The target is a bacterial ribosome hibernation promoting factor, with the sequence: MNIQVEARHMQITDAIRDYAREKALKLERYYDRIITTEVLMDLDGGTPLVEVIVNASHNVTFIGKHRGEDMYGCIDNAMHKVAEQIRRHKDRIRDHKGPDHEAQSEAAMPPDEQLDGDE

The starting design is a 67-residue minibinder, with the sequence: MEELVKQIIDLQKQILKIVEDPEIRRTVLSYHFQMPSVLKRKLYSRFTEKELRQMKEMMENILRLVQ

Co-folded model of the target and the binder:
Amino acid sequence: MNIQVEARHMQITDAIRDYAREKALKLERYYDRIITTEVLMDLDGGTPLVEVIVNASHNVTFIGKHRGEDMYGCIDNAMHKVAEQIRRHKDRIRDHKGPDHEAQSEAAMPPDEQLDGDE
Amino acid sequence: MEELVKQIIDLQKQILKIVEDPEIRRTVLSYHFQMPSVLKRKLYSRFTEKELRQMKEMMENILRLVQ
Repeated sequence: MNIQVEARHMQITDAIRDYAREKALKLERYYDRIITTEVLMDLDGGTPLVEVIVNASHNVTFIGKHRGEDMYGCIDNAMHKVAEQIRRHKDRIRDHKGPDHEAQSEAAMPPDEQLDGDE
Repeated sequence: MEELVKQIIDLQKQILKIVEDPEIRRTVLSYHFQMPSVLKRKLYSRFTEKELRQMKEMMENILRLVQ
């Protein structure tokens, strides 16, 4: 298991590095097939940008990206986008009979508390 | 702690009003976007008072150099 937090065109504080790592760890608890999680923080044209790239077993990759007004919000939204992709992936594996069974899928994913800023 | 956050944000805004150097602007902006919003008090626990005082000192030093 490997979590990498990187920054481009900016310096990051210990606070935000730890925040990103904590969110990545929660994601890995949600989906045990995660091999690597990369969090890239950037100022794109002076605007905060976060990209989360998750590589999982069987050559599966999930990518969430968010531009916004602060870096904590960008982390939250990018992680949420990845978590939603993972949830849909898990639903497809469980429901091999197609979309008409998605409404009956058992909700086993963790609460998405990070989007409410409960930290 | 809230007062320190307000002071840091105010210093960052003061610097950005006068600084022209693109590297100094980028540095101040990067820290500005990493500040806990005064309205997002849930994030305050991510910072120690020591870290905020160090950041305030950094902003004060930058402001002195660009004035």

The site on the target combines a loop running from His9 to Thr13, a hydrophobic surface formed by helical residues Ala15, Ile16, Tyr19, Met71 and Tyr72, and the strand residues Leu43 and Pro48. Acidic residues, including Glu22 and Asp70, lie around it. The binder meets this site mainly with its second helix and the loop that follows. All structures and binding outcomes described here are computed, and none has been measured at the bench.

Each round makes substitutions in the binder and compares the variant with the template, the best design up to that point.

Round 1 tests R26Q/M55L, which underperforms the starting design in silico. Binder Arg26, in helix 2, rests against target His9, while Met55 in helix 3 only grazes target Thr13. Glutamine gives up length and charge, and leucine replaces a flexible chain with a branched one. The variant cannot be placed reliably on the target, so its contacts are unknown.

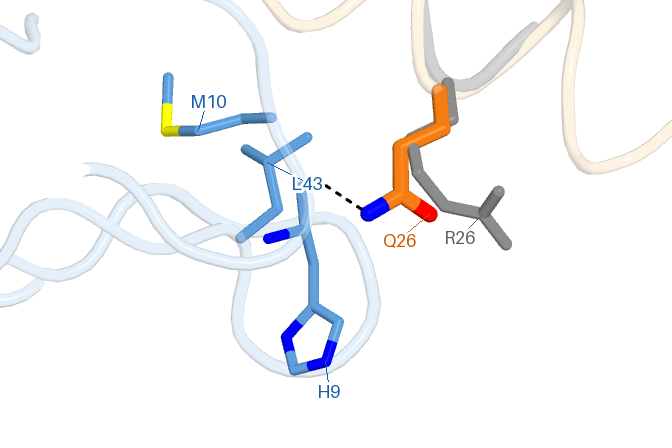
R26Q near target His9, Met10 and Leu43, with the old side chain gray, the new one orange and target residues blue. In every panel, a dashed line is a polar contact in that particular model; the text counts only contacts that most of the models share.

In round 2, R26D/R46H also underperforms. Arg46, in the binder's loop, lies against target Tyr19 and forms salt bridges with Glu22 and Glu119. Histidine is shorter and mostly neutral, and Asp26 brings negative charge toward an acidic target. Losing both arginines may explain why no dependable binding mode emerges.

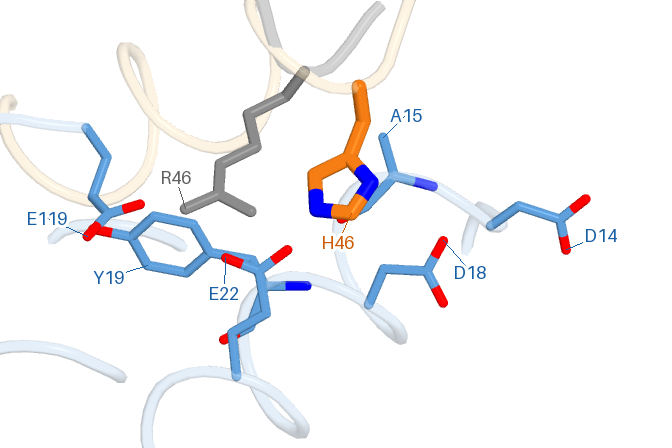
R46H overlaid on the template's pose, near target Tyr19, Glu22 and Glu119.

Round 3 introduces K42I/F47M, and the variant falls short in silico. In the binder's loop, Lys42 brushes target Asp116 and Glu119, while Phe47 sits against Ala15 and Tyr72. The substitutions remove a positive charge and a rigid aromatic ring. Either loss could contribute to the uncertain placement that results.

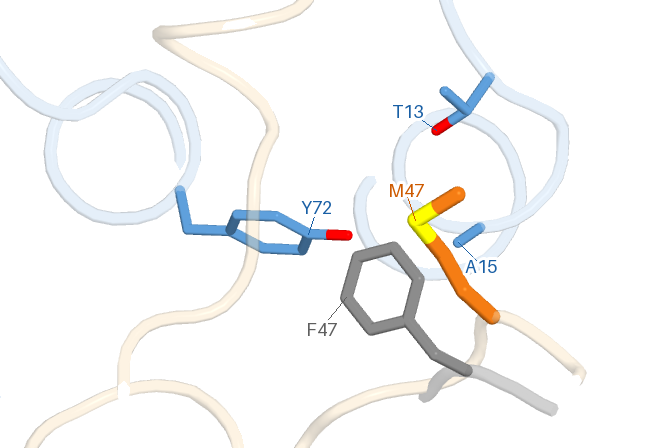
F47M beside target Thr13, Ala15 and Tyr72.

With T27I/K42G, round 4 performs on a par with the template. Binder Ile27 makes a glancing contact with target Gln11, and Gly42 has no stable partner. Binder Ser30 and Ser37 gain hydrogen bonds to the Gln11 backbone and Asp70, while Gln34 loses its hold on Met10 and its backbone bond to Tyr72. The Lys42 side chain appears dispensable here, but the template is unchanged.

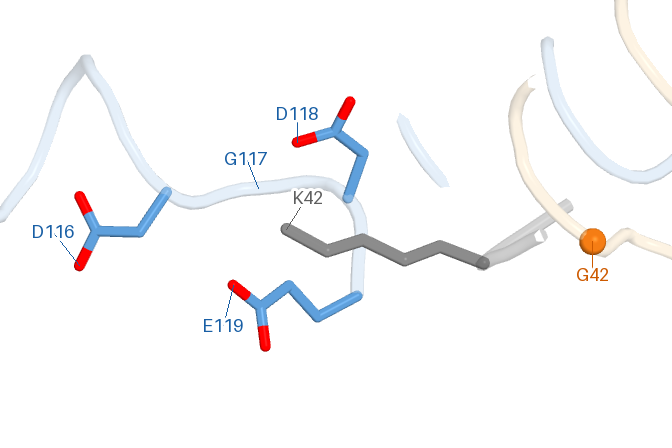
K42G beside target residues Asp116 to Glu119.

Round 5, L29K/F47M, underperforms and yields no trustworthy complex. Binder Leu29, in helix 2, lightly touches target Leu43, a greasy neighbor ill suited to lysine's charge. Phe47 again loses the ring that meets target Ala15 and Tyr72. Its recurrence suggests that the ring matters, although F47M has not been tested alone.

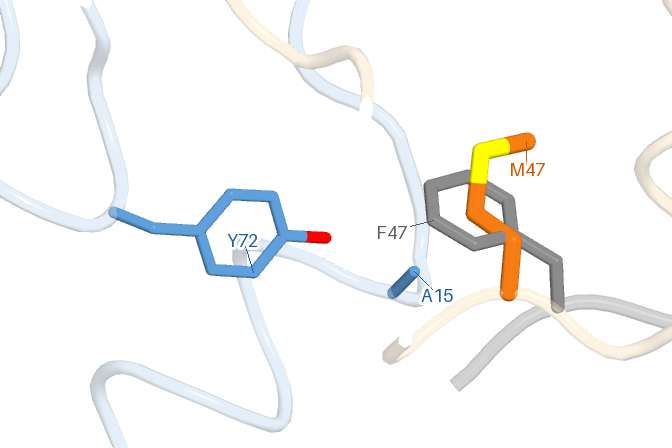
F47M with target Ala15 and Tyr72.

The L29F/L43F variant of round 6 is likewise outperformed by the template. The binder's own Leu43, in the loop, nestles against target Tyr19 and Tyr72. Both substitutions preserve hydrophobicity but add broad, flat rings. The binding mode becomes uncertain, possibly because at least one position needs leucine's size and shape.

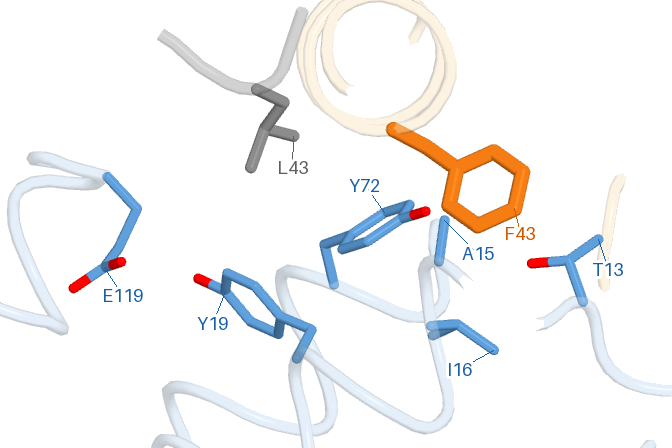
Binder L43F overlaid on the template's pose, near target Ile16, Tyr19 and Tyr72.

Round 7 brings Y31P/K40P, which underperforms in silico. Binder Tyr31 hydrogen bonds to target Gln11 and leans on Thr13, and Lys40 forms a salt bridge with Asp70. Proline can supply neither polar interaction and lacks the backbone amide hydrogen that a helix uses. Distortion of helix 2 is a plausible reason the variant finds no settled position.

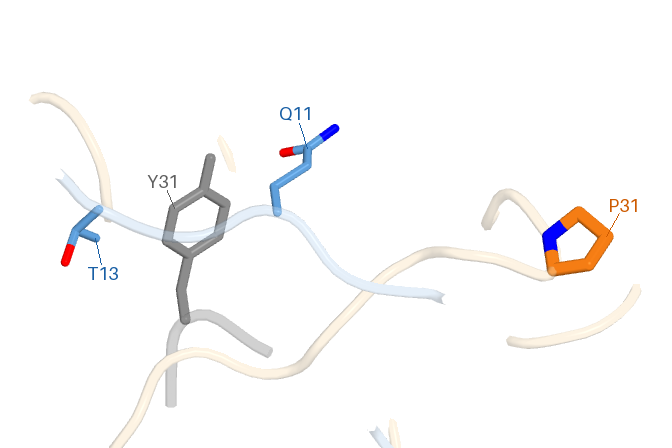
Y31P overlaid on the template's pose, beside target Gln11 and Thr13.

In round 8, F33V/K40E underperforms, again without a credible complex. Binder Phe33, in helix 2, covers target Leu43, Pro48 and Glu69 and shares a backbone hydrogen bond with Met71. Valine offers less surface, while Glu40 would face target Asp70 with a like charge. This pair cannot distinguish lost packing from repulsion.

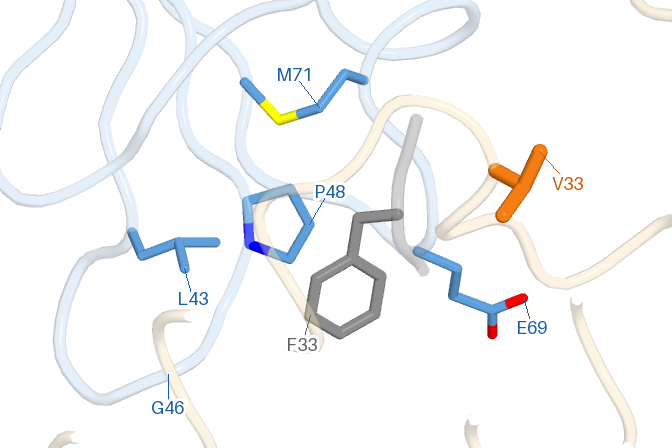
F33V overlaid on the template's pose, near target Leu43, Pro48 and Met71.

Round 9 tries L29M/K40R, and it too trails the template in silico. Methionine keeps binder position 29 hydrophobic, and arginine could in principle still pair with target Asp70. Yet the variant's placement is unreliable. The template's contacts offer no clear explanation for so conservative a pair.

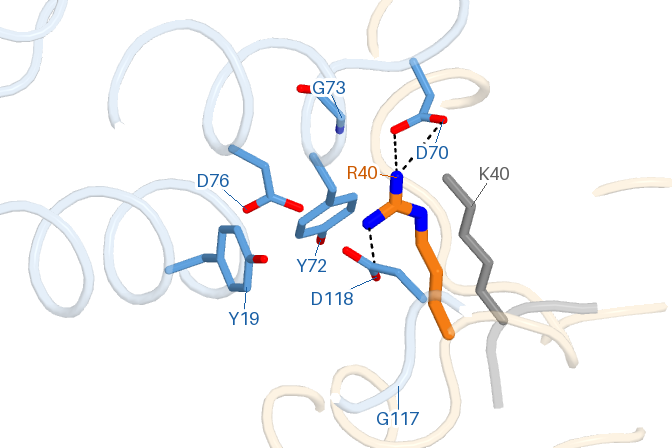
K40R near target Asp70, Tyr72 and Asp76.

For round 10, L29I/K42L underperforms, with no well-defined docking. Isoleucine branches close to the backbone and suits the binder's helix less well than leucine. Leu42 puts a greasy group where lysine approached the target's acidic tail. Since glycine was tolerated there, added hydrophobicity or the change at 29 is a likelier cause than lost charge alone.

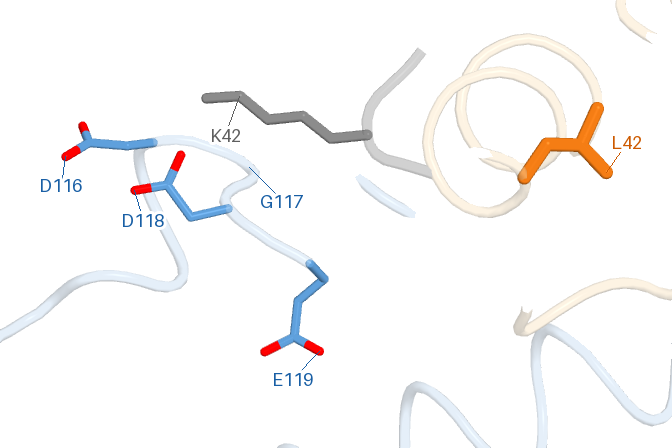
K42L overlaid on the template's pose, beside target Asp116 to Glu119.

Round 11 makes R46S/E51M, and the result underperforms. Binder Glu51, in helix 3, lies near target Asp14, so methionine should relieve a repulsion. Serine, however, is too short and lacks the charge to replace Arg46 against target Tyr19, Glu22 and Glu119. That loss may outweigh any relief, though the bound arrangement is too uncertain to inspect.

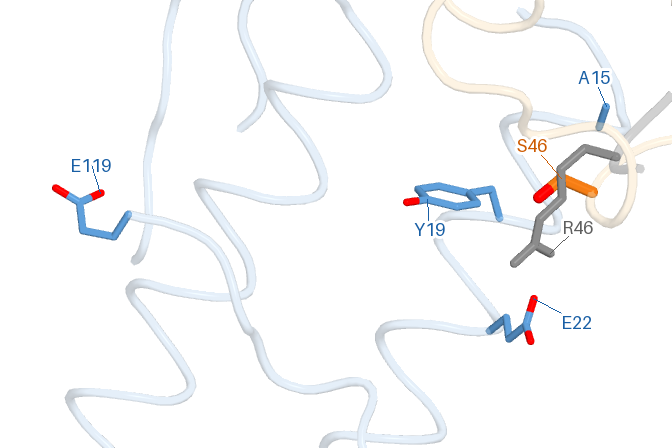
R46S near target Tyr19, Glu22 and Glu119.

The template also outperforms L29I/K42F in round 12. Binder Ile29 is now paired with an aromatic ring at the position near target Asp116 and Glu119, and again no convincing complex forms. Isoleucine, leucine and phenylalanine at 42 have all appeared in poorer variants, but always alongside another substitution.

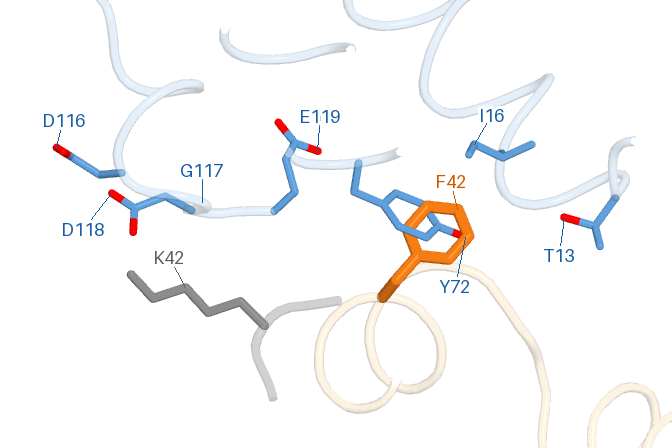
K42F overlaid on the template's pose, with target Tyr72 and Asp116 to Glu119.

Round 13 tests R25Y/F33V, which outperforms the template in silico. Binder position 25, in helix 2, has no persistent target contact as either residue. Val33 keeps the contacts with target Leu43 and Pro48 and touches Met71, though the backbone bond to Met71 is gone. Binder Leu29 settles against target Leu43 and Gly46, and Ser30 bonds to the Gln11 backbone. Meanwhile Gln34 loses its Met10 and Tyr72 interactions, and the Lys40 salt bridge lapses.

The smaller valine may let the helix seat differently, although Tyr25 could share the credit. Its tolerance here casts suspicion on K40E in round 8. R25Y/F33V is carried forward into the new template.

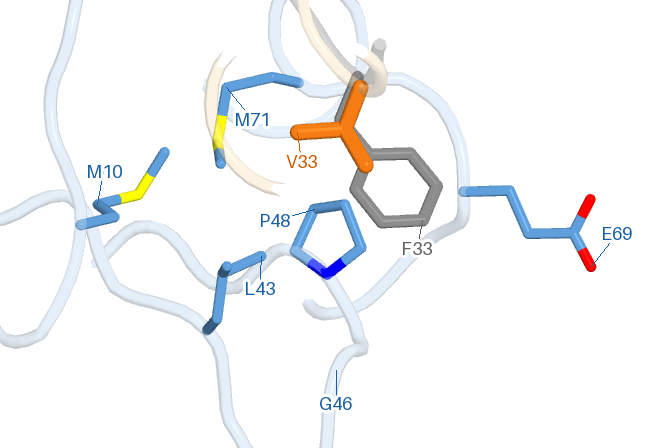
F33V among target Met10, Leu43, Pro48 and Met71.

In round 14, P36K/K50E outperforms that template by a wide margin. Neither binder position, 36 in helix 2 or 50 in helix 3, has a lasting target contact before or after. The gains are next door: binder Ser37 now meets target Met71 and hydrogen bonds to the Tyr72 backbone, and Val38 rests on Tyr72. Binder Leu29 lets go of target Gly46, Arg41 of Tyr19, and Arg46 of Ala15.

Removing a proline plausibly regularizes helix 2 and presents the following residues better, but a contribution from Glu50 cannot be excluded. Both substitutions join the template.

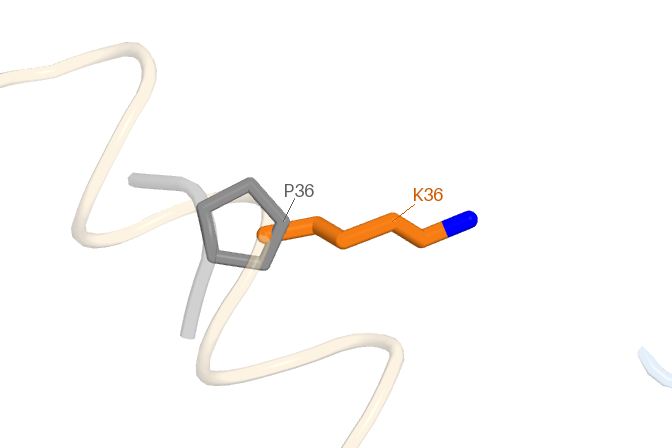
P36K, with no target residue close enough to be drawn.

Round 15, S45D/Q54E, roughly matches the template in silico. Binder positions 45, in the loop, and 54, in helix 3, stay clear of the target before and after. Extra negative charge seems tolerable where it faces no partner. The template is retained.

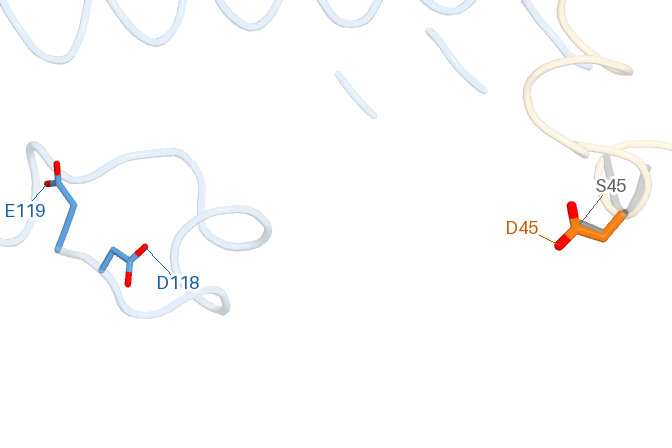
S45D with target Asp118 and Glu119.

R26G/Y31L underperforms in round 16. Binder Gly26 loses arginine's contact with target His9, and Leu31 only skims Thr13, where tyrosine lay against both Gln11 and Thr13. Each substitution thins the coverage of this target loop, which probably explains the decline. Glycine may also loosen the helix.

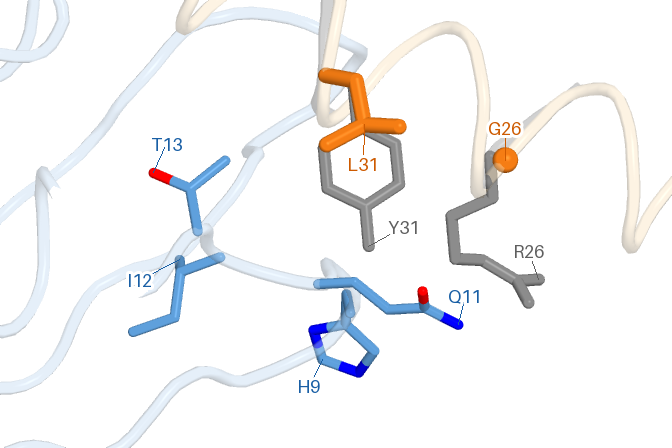
Y31L and R26G near target His9, Gln11 and Thr13.

Round 17 introduces R46Y/M55N, which underperforms severely and has no reliable bound position. Tyrosine might still lie against target Tyr19, but it cannot reproduce binder Arg46's salt bridge with Glu22. Asn55 also puts a polar group in place of the methionine near target Thr13. With histidine, serine and tyrosine all in poorer variants, position 46 appears to need a long, positive side chain.

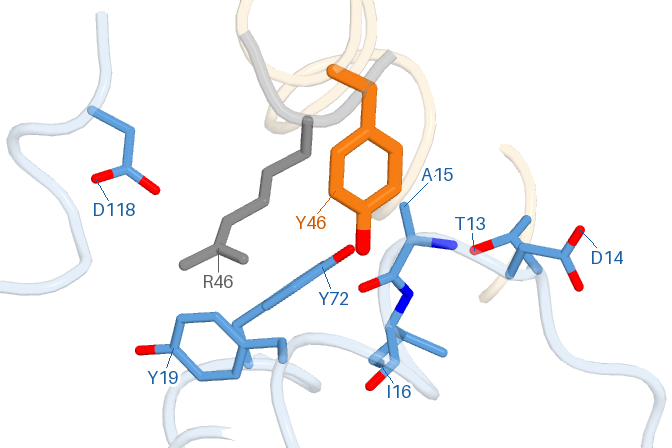
R46Y overlaid on the template's pose, near target Ala15, Tyr19 and Tyr72.

In round 18, Y31F/V38S underperforms in silico. Binder Phe31 preserves the contacts with target Gln11 and Thr13, whereas Ser38 scarcely reaches Tyr72. New contacts from binder Thr27 to target Gln11 and binder Leu43 to Tyr19 do not compensate. Lost hydrophobic packing at 38 is the more apparent cause, though the missing hydroxyl at 31 may contribute.

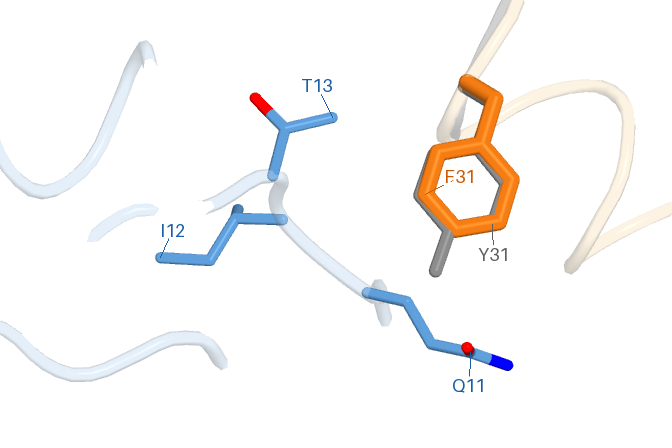
Y31F beside target Gln11, Ile12 and Thr13.

The best design overall is the round 14 variant, R25Y/F33V/P36K/K50E, which far outperforms the starting design in silico and has a confidently predicted interface. Its sequence is: MEELVKQIIDLQKQILKIVEDPEIYRTVLSYHVQMKSVLKRKLYSRFTEEELRQMKEMMENILRLVQ

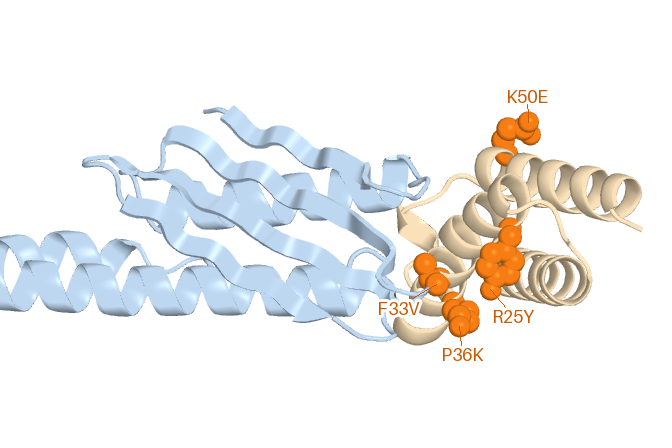
The final complex, with the target pale blue, the binder pale orange and the substituted side chains as orange spheres.

Because the substitutions came in pairs, what this target wants must be inferred from patterns. Along the target's His9 to Thr13 loop, the predictions favor a long Arg26, an aromatic Tyr31, and Ser30 and Gln34 as hydrogen-bonding partners for the backbone. Against target Leu43 and Pro48, they favor binder Leu29 and a compact Val33. Around target Tyr72, they favor a small, polar Ser37 and hydrophobic Val38 and Leu43, with Phe47 covering nearby Ala15.

The acidic rim is best matched by positive side chains. In the final model, binder Lys40 pairs with target Asp70, Arg41 with Asp70 and Asp76, and Arg46 with Glu22 while lying against Tyr19.

The predictions disfavor replacing Arg46, stripping side chains from the face that covers the target loop, placing negative charge opposite Asp70, and putting greasy residues beside the acidic tail. They favor a helix 2 free of proline, and they show that positions that never touch the target can still reshape the modelled interface.